Mutations in a minibinder against a mobile element protein from Euryarchaeota

The target is a mobile element protein from Euryarchaeota, with the sequence: MYSMLKAYKYRIYPSKKQKEMIQVHFGACRFVYNWALEQKIKTYEQTGKSISRFDLQHILVHEVKPSNEWLKEANSQALLASLVNVESAFTKFFREKSGFPKFKSKKNPVQSYQMAQHYAVDFEKQIIKLPKIGEVKTILHRRFEGKLKTATISRSSTGKYYISILVDNEKDILKSRTFQNQLQ

The starting design is a 93-residue minibinder: QYIPEAIFLRDNFLSALERLRDLGDPDAYREFRKEFNKLQRYFRKKFDEYDRKGDGDDEDFSEILKEYLEQLEKLFRRLLREILKARRKDEFQ

Predicted starting complex, target first:
Amino acid sequence: MYSMLKAYKYRIYPSKKQKEMIQVHFGACRFVYNWALEQKIKTYEQTGKSISRFDLQHILVHEVKPSNEWLKEANSQALLASLVNVESAFTKFFREKSGFPKFKSKKNPVQSYQMAQHYAVDFEKQIIKLPKIGEVKTILHRRFEGKLKTATISRSSTGKYYISILVDNEKDILKSRTFQNQLQ
Amino acid sequence: QYIPEAIFLRDNFLSALERLRDLGDPDAYREFRKEFNKLQRYFRKKFDEYDRKGDGDDEDFSEILKEYLEQLEKLFRRLLREILKARRKDEFQ
């Protein structure tokens, strides 16, 4: 049995209220990402060591969110995804010759946030259920089977909204090979 | 000529230096660029002298390389401090 990761991108059609909530998530996840990057840099500058993602999560929950109550409007799994992304970027910088991580800007014409879990896809109703946002109208023209992984919610430079869903299709390679052989 | 660690740290320093330009601190950018260039020229001369003499041993080479890495790491940490300072200034604007 193979694991095969495939990304599926769909246009989503959020209501005005849902767009406002998505934009809150863009800002909250950007704030947490930039805050976490600052902590990684600060700790490395002071000690030569990187602060762990788990220590950052503790500080986020017990200090940062209480001092920035607007962050509570965003889904907690989305904020945690920002911490994972910072850790990955910082590790890649020091170990894999990736460039120094950039701070995220609200002036970027493309905005996005990610979450690893707690969203749902309903092909019958043609919706994506997003925590804190609700059921978002979606055109799900391509069906898929498999385990839902990281999703990315984005707004393009033209103001259109999308979701990109990473799916682990453990059987896709076997089905594809068998099906192709039978068609020949 | 360079060991992989020295090349890696140098490239890391240069990529981090670009963050000062992203954050709109051209004076700090120019200062660190000048200090980096001075450091590179100084140690290039030290390594060229080692090669030209031809009678240096492995310990002499290692000492030059160790000093280079130590000075580059110190400069890198100072750069990180300036990145944080520039970020905090940008955050209040």
């Amino acid at each position: 049995m193979y694991s095969m990761l495939k990304a599926y991108k769909y246009r989503i059609y959020p209501s005005k209220k849902q767009k406002e909530m998505i934009q809150v998530h863009f800002g909250a996840c950007r704030f947490v990402y930039n805050w976490a990057l600052e902590q990684k840099i600060k700790t490395y500058e002071q000690t030569g060591k990187s602060i762990s993602r788990f220590d950052l999560q503790h500080i986020l929950v017990h200090e940062v969110k209480p001092s920035n109550e607007w962050l509570k409007e965003a889904n907690s799994q989305a904020l945690l995804a920002s911490l994972v992304n910072v850790e990955s970027a910082f590790t890649k910088f020091f170990r894999e010759k990736s460039g120094f991580p950039k701070f995220k800007s609200k002036k970027n014409p493309v905005q996005s946030y990610q979450m690893a879990q707690h969203y749902a896809v309903d092909f019958e109703k043609q919706i994506i259920k997003l925590p804190k946002i609700g059921e978002v109208k979606t055109i799900l023209h391509r069906r898929f089977e498999g385990k839902l992984k990281t999703a990315t919610i984005s707004r393009s430079s033209t103001g259109k909204y999308y979701i990109s869903i990473l799916v682990d299709n453990e059987k896709d390679i076997l089905k594809s090979r068998t099906f192709q052989n039978q068609l020949q | 000529q360079y060991i992989p660690e020295a090349i890696f740290l140098r490239d890391n320093f240069l990529s981090a230096l670009e963050r000062l330009r992203d954050l709109g601190d051209p004076d700090a950018y120019r200062e660190f660029r000048k200090e980096f260039n001075k450091l590179q020229r100084y140690f290039r001369k030290k390594f060229d002298e080692y090669d030209r003499k031809g009678d240096g041993d492995d310990e002499d080479f290692s000492e030059i390389l160790k000093e280079y890495l130590e000075q580059l790491e110190k400069l890198f940490r100072r750069l990180l401090r300036e990145i944080l300072k520039a970020r905090r200034k940008d955050e209040f604007q």

All structures and binding effects described here are computed, and none is measured by experiment.

Once leucine is put in place of Arg19 in binder helix 1 and tyrosine in place of Phe76 in helix 3, the binder is predicted to grip the target about as tightly as the starting design. Leu19 removes a positive charge near target Lys102 but gives up a hydrogen bond to the target's Phe100 backbone. Tyr76 keeps target Tyr44 and loses Phe93, while binder Asp22 gains a salt bridge to Lys102. Gains and losses may cancel, and neither mutation is kept.

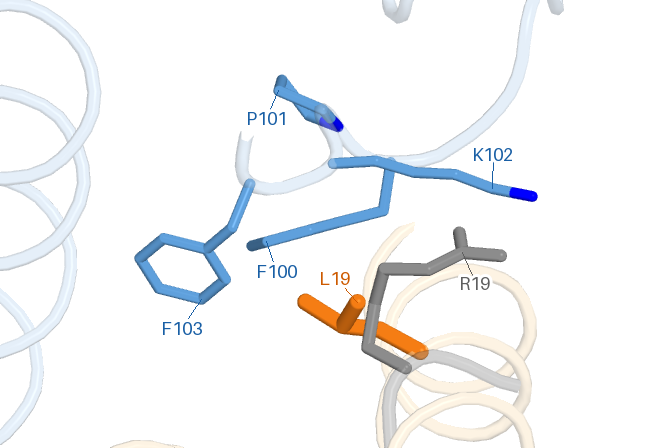
Leucine (orange) in place of Arg19 (gray), with target residues Phe100 to Phe103 (blue). The close-ups each come from a single predicted structure, whose polar contacts are dashed; only those that persist from model to model count as bonds in the text.

The candidate with tyrosine in place of Phe8, in helix 1, is expected to bind as well as the starting design. Either ring rests against target Lys97, and the added hydroxyl finds no partner. Phe8 stays.

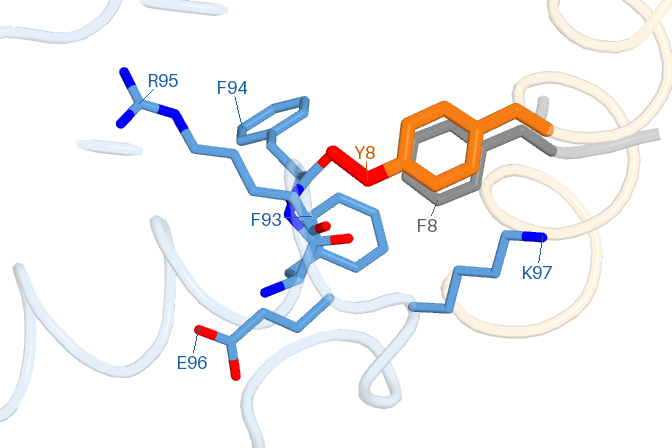
Tyrosine in place of Phe8, with target Phe93, Phe94 and Lys97.

Versus the starting design, serine in place of Asp11, in helix 1, is predicted to bind better. Neither residue makes steady contact with the target, so the contacts do not explain the gain. Ser11 is carried forward.

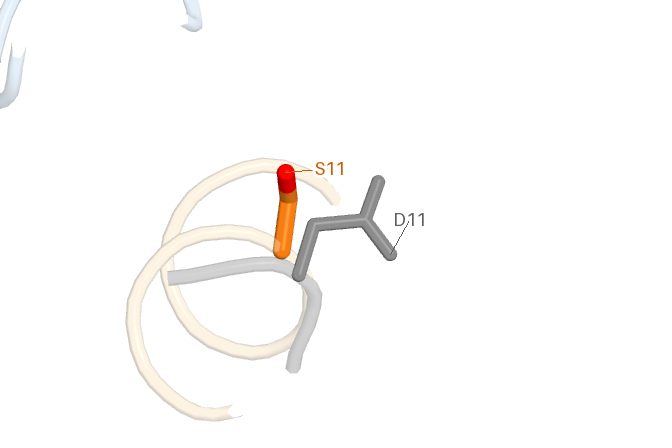
Serine in place of Asp11, with no target residue close enough to show.

With threonine in place of Phe8, the modelled grip is about as tight as that of the best design so far. The smaller side chain only grazes target Phe94 and Lys97, which suggests that the ring's contact with Lys97 contributes little. The mutation is not kept.

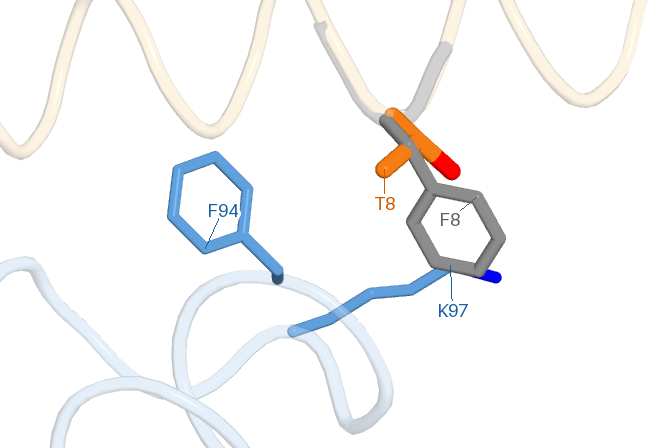
Threonine in place of Phe8, with target Phe94 and Lys97.

The candidate with glutamate in place of Asn12 (helix 1) and aspartate in place of Glu73 (helix 3) is expected to bind far less tightly than the best design so far. Asn12 lies against target Phe93, and Glu73 hydrogen-bonds to target Tyr44. The candidate cannot be placed reliably on the target. A charge beside the phenyl ring, an acid too short to reach Tyr44, or both could be responsible.

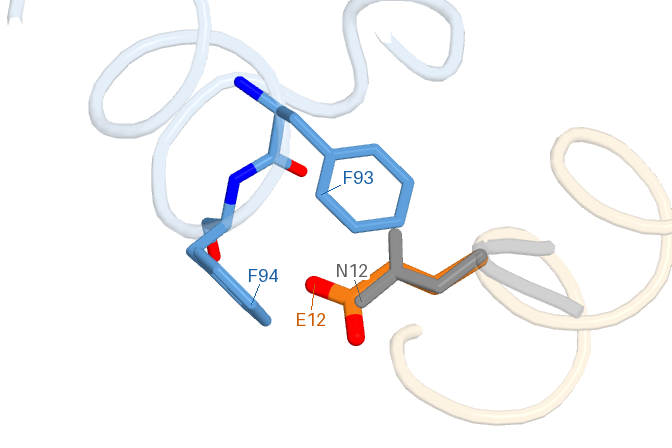
Glutamate in place of Asn12, with target Phe93 and Phe94.

Versus the best design so far, valine in place of Ala16 with leucine in place of Arg19, both in helix 1, is predicted to bind worse. Both original residues touch target Phe100, and the new arrangement is uncertain. Because Leu19 is tolerated in the first candidate, crowding by the branched valine is a plausible cause, though it is not tested alone.

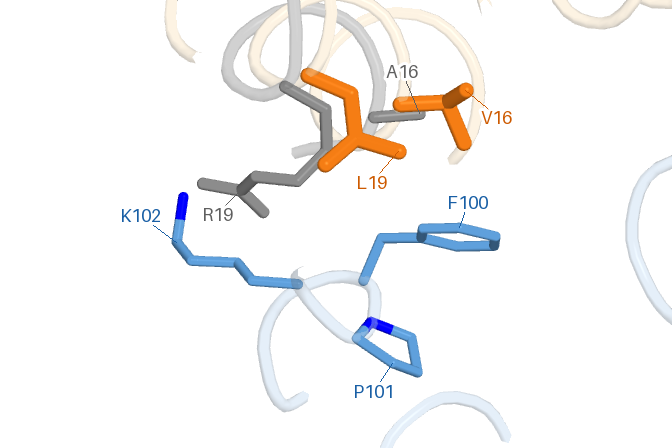
Valine in place of Ala16 and leucine in place of Arg19, with target Phe100 to Lys102.

Once arginine is put in place of Leu80, in helix 3, the computed grip is far looser than that of the best design so far. Leu80 nestles among target Ile41, Tyr44, Glu45 and Phe100. No dependable bound structure emerges with arginine, probably because this largely nonpolar hollow cannot accommodate a long, charged side chain.

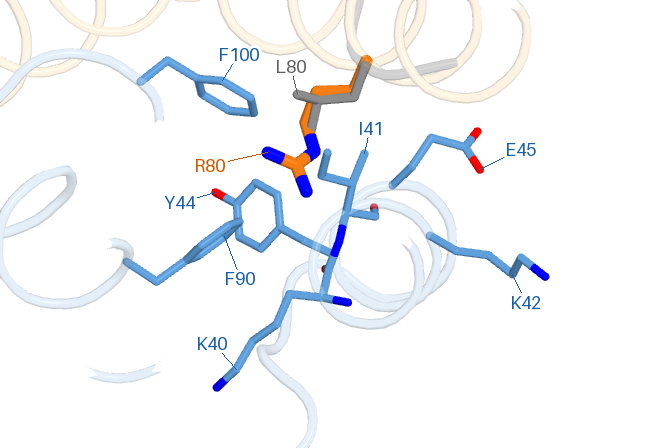
Arginine in place of Leu80, overlaid on the earlier design's pose, with target Ile41, Tyr44, Glu45 and Phe100.

The candidate with tyrosine in place of Arg19 is expected to bind more tightly than the best design so far. Tyr19 keeps contact with target Phe100 and Lys102, reaches Phe103, and hydrogen-bonds to the backbone of Phe103 instead of Phe100. Binder Asp22 gains a salt bridge to Lys102, although binder Arg87 loses its bridge to target Glu38. Wider aromatic packing and relief of charge repulsion near Lys102 probably outweigh that loss. Tyr19 is carried forward.

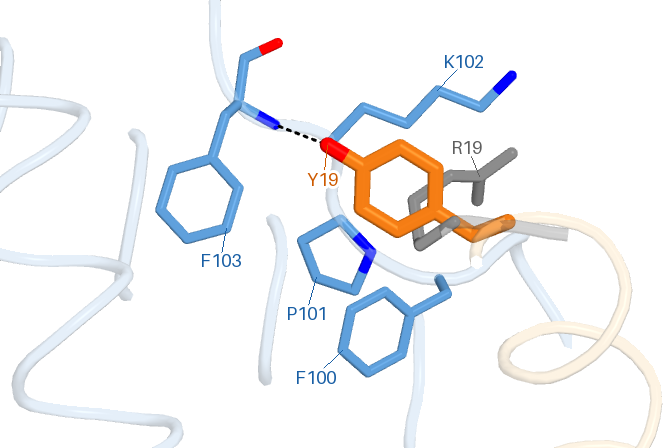
Tyrosine in place of Arg19, with target Phe100 to Phe103.

Versus the best design so far, glutamate in place of Asp22 (helix 1) with tyrosine in place of Arg87 (helix 3) is predicted to bind better. Glu22 preserves the salt bridge to target Lys102, Tyr87 preserves contact with target Phe103, and binder Phe92 now meets target Ser105. The longer acid or the ring-against-ring packing may help, but their effects are not separated here. Both are carried forward.

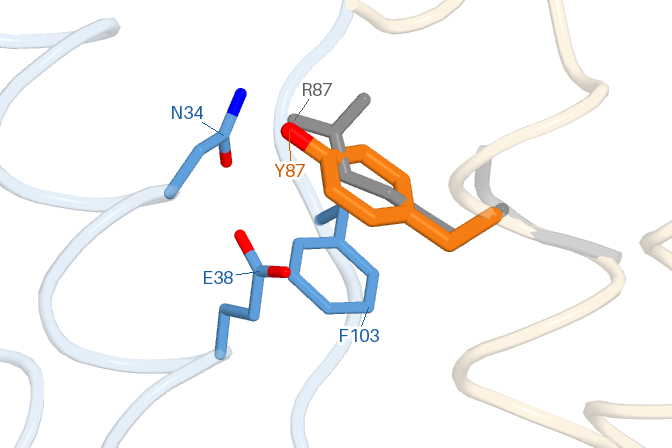
Tyrosine in place of Arg87, with target Asn34, Glu38 and Phe103.

With methionine in place of Pro26, in helix 2, the binder is predicted to grip about as tightly as the best design so far. Neither residue steadily touches the target, and binder Phe92 loses target Ser105 at no evident cost. Pro26 stays.

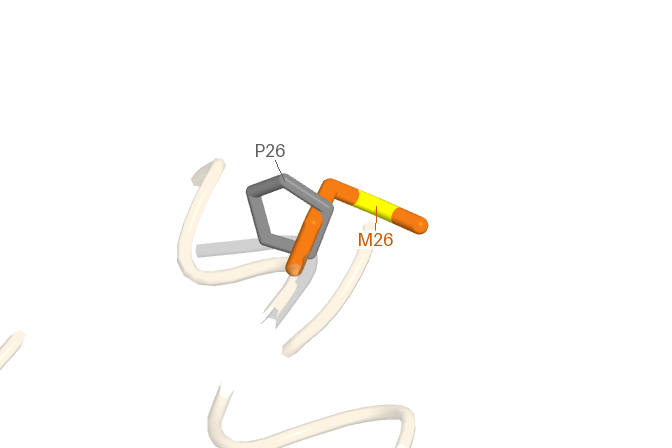
Methionine in place of Pro26, with no target residue close enough to show.

The candidate with valine in place of Leu80 and leucine in place of Arg88, both in helix 3, is expected to bind far less tightly than the best design so far. Val80 still touches target Ile41 and Phe100 but no longer reaches Tyr44 or Glu45. Leu88 forfeits the arginine's salt bridge to target Glu38. Either an underfilled hollow or the lost charge pair could account for the drop.

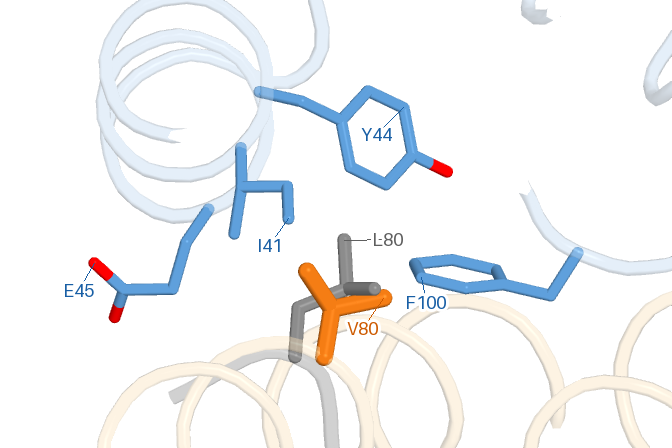
Valine in place of Leu80, with target Ile41, Tyr44, Glu45 and Phe100.

Versus the best design so far, tryptophan in place of both Tyr19 and Arg88 is predicted to bind far worse. The mutations remove the side chains that hydrogen-bond to target Phe103 and pair with target Glu38. The bulky indoles may also fit poorly, but the modelled complex is too uncertain to tell.

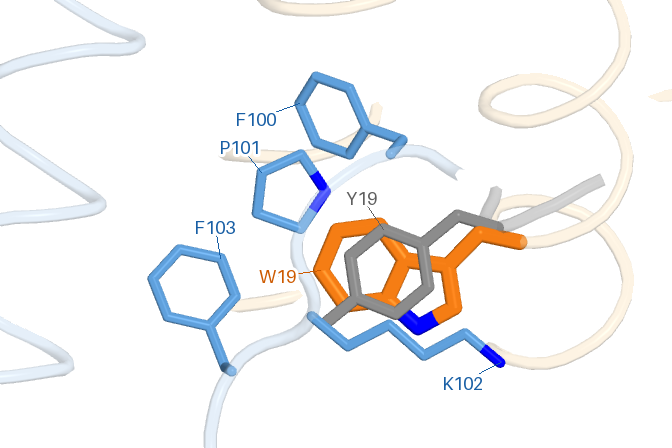
Tryptophan in place of Tyr19, with target Phe100 to Phe103.

Once methionine is put in place of Phe8 and phenylalanine in place of Tyr19, the computed grip is far looser than that of the best design so far. Met8 retains contact with target Lys97. Phe19 still lies against target Phe100, Lys102 and Phe103 but, lacking the hydroxyl, loses the hydrogen bond to the Phe103 backbone. That loss is a likely cause, although this pair alone cannot establish it.

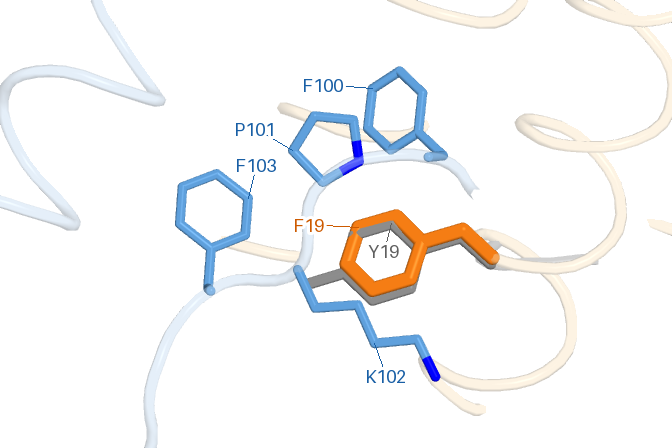
Phenylalanine in place of Tyr19, with target Phe100 to Phe103.

The candidate with leucine in place of Tyr87 is expected to bind less tightly than the best design so far. Leu87 touches target Glu38 as well as Phe103, while binder Arg77 loses contact with target Tyr44 and Glu45. A flat ring may suit Phe103 better than a branched aliphatic group does, and Tyr87 stays.

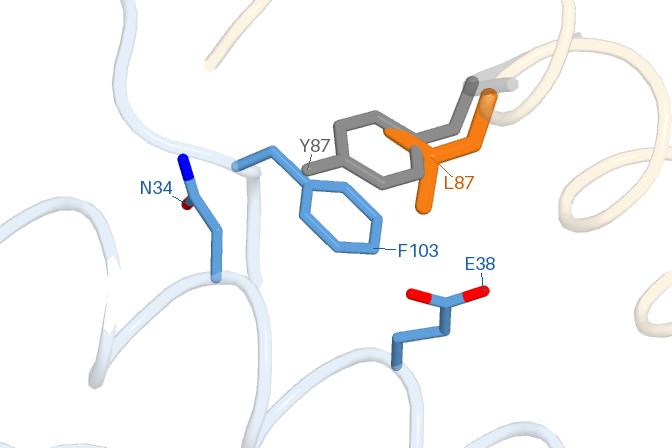
Leucine in place of Tyr87, with target Asn34, Glu38 and Phe103.

Versus the best design so far, valine in place of Phe8 is predicted to bind about equally well. Val8 leaves target Lys97 and only brushes Phe94, again suggesting that the ring is dispensable. The mutation is not kept.

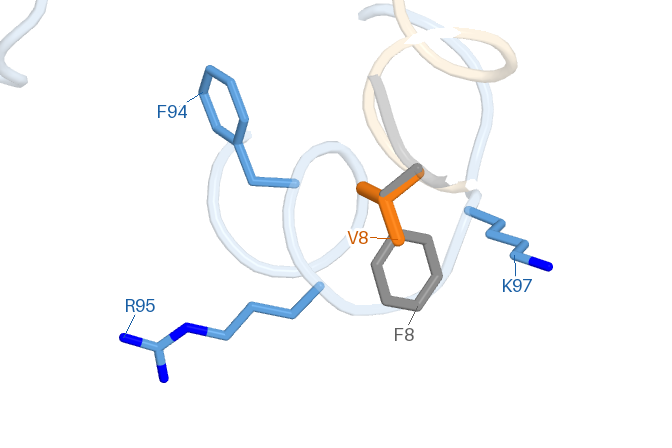
Valine in place of Phe8, with target Phe94, Arg95 and Lys97.

With tyrosine in place of Ala16 and leucine in place of Phe92, in the binder's terminal loop, the modelled grip is far looser than that of the best design so far. Tyr16 extends beyond target Phe100 to Pro101 and Lys102, hydrogen-bonding to the Pro101 backbone, but the binder shifts. Its Ser15 loses a hydrogen bond to Phe100, and its Glu22 loses the salt bridge to Lys102. Leu92 gives up the contacts with target Phe103 and Ser105. The large ring may pry helix 1 out of position, though Leu92 could contribute to the drop.

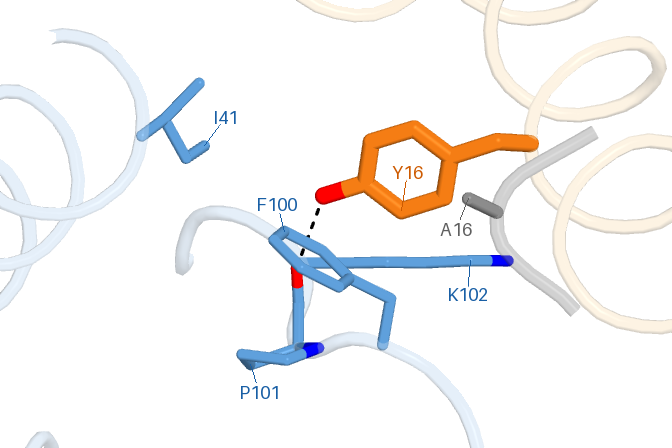
Tyrosine in place of Ala16, with target Ile41 and Phe100 to Lys102.

The candidate with only methionine in place of Phe8 is expected to bind more tightly than the best design so far. Met8 settles against target Phe94 as well as Lys97, perhaps because its flexible chain fits where rings and short side chains do not. It is kept, and its benefit points to Phe19 as the source of the loss when the two are combined.

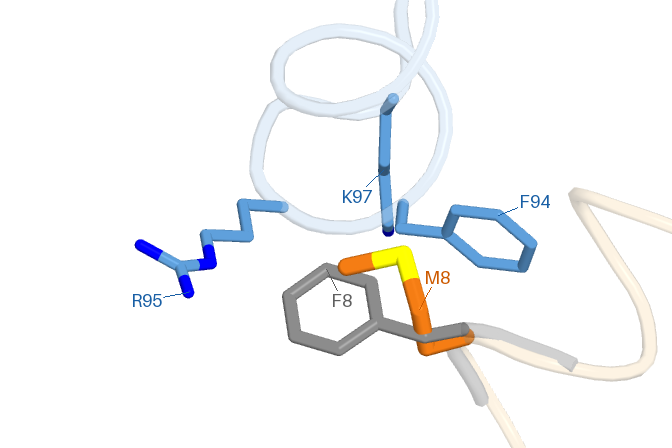
Methionine in place of Phe8, with target Phe94, Arg95 and Lys97.

The best design overall carries Met8, Ser11, Tyr19, Glu22 and Tyr87 and is predicted to bind far better than the starting design, through a confidently modelled interface. Its sequence is: QYIPEAIMLRSNFLSALEYLRELGDPDAYREFRKEFNKLQRYFRKKFDEYDRKGDGDDEDFSEILKEYLEQLEKLFRRLLREILKAYRKDEFQ

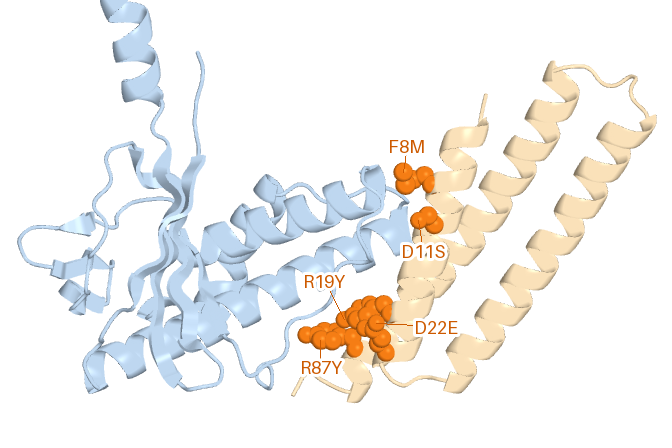
The final complex, with the target in pale blue, the binder in pale orange and the mutated side chains as orange spheres.

The predictions favor a binder whose helices 1 and 3 cover the target's Phe100 to Phe103 loop and its helical face from Glu38 to Glu45. On helix 1, they favor tyrosine at position 19 for both packing and a backbone hydrogen bond, flexible methionine at 8, a small residue at 16 and an acid at 22 opposite target Lys102. Serine at 11 is favored for reasons the contacts do not reveal. On helix 3, they favor leucine at 80 and an aromatic ring at 87, with binder Phe76 and Leu84 adding nonpolar contact and Arg81 and Arg88 pairing with target Glu45 and Glu38.

The predictions disfavor arginine at binder position 80, leucine at 87 and removal of the hydroxyl at 19. Less certainly, since these are tried only in pairs, they argue against bulk at 16, tryptophan at 19, valine at 80, nonpolar residues at 88, and Glu12 combined with Asp73.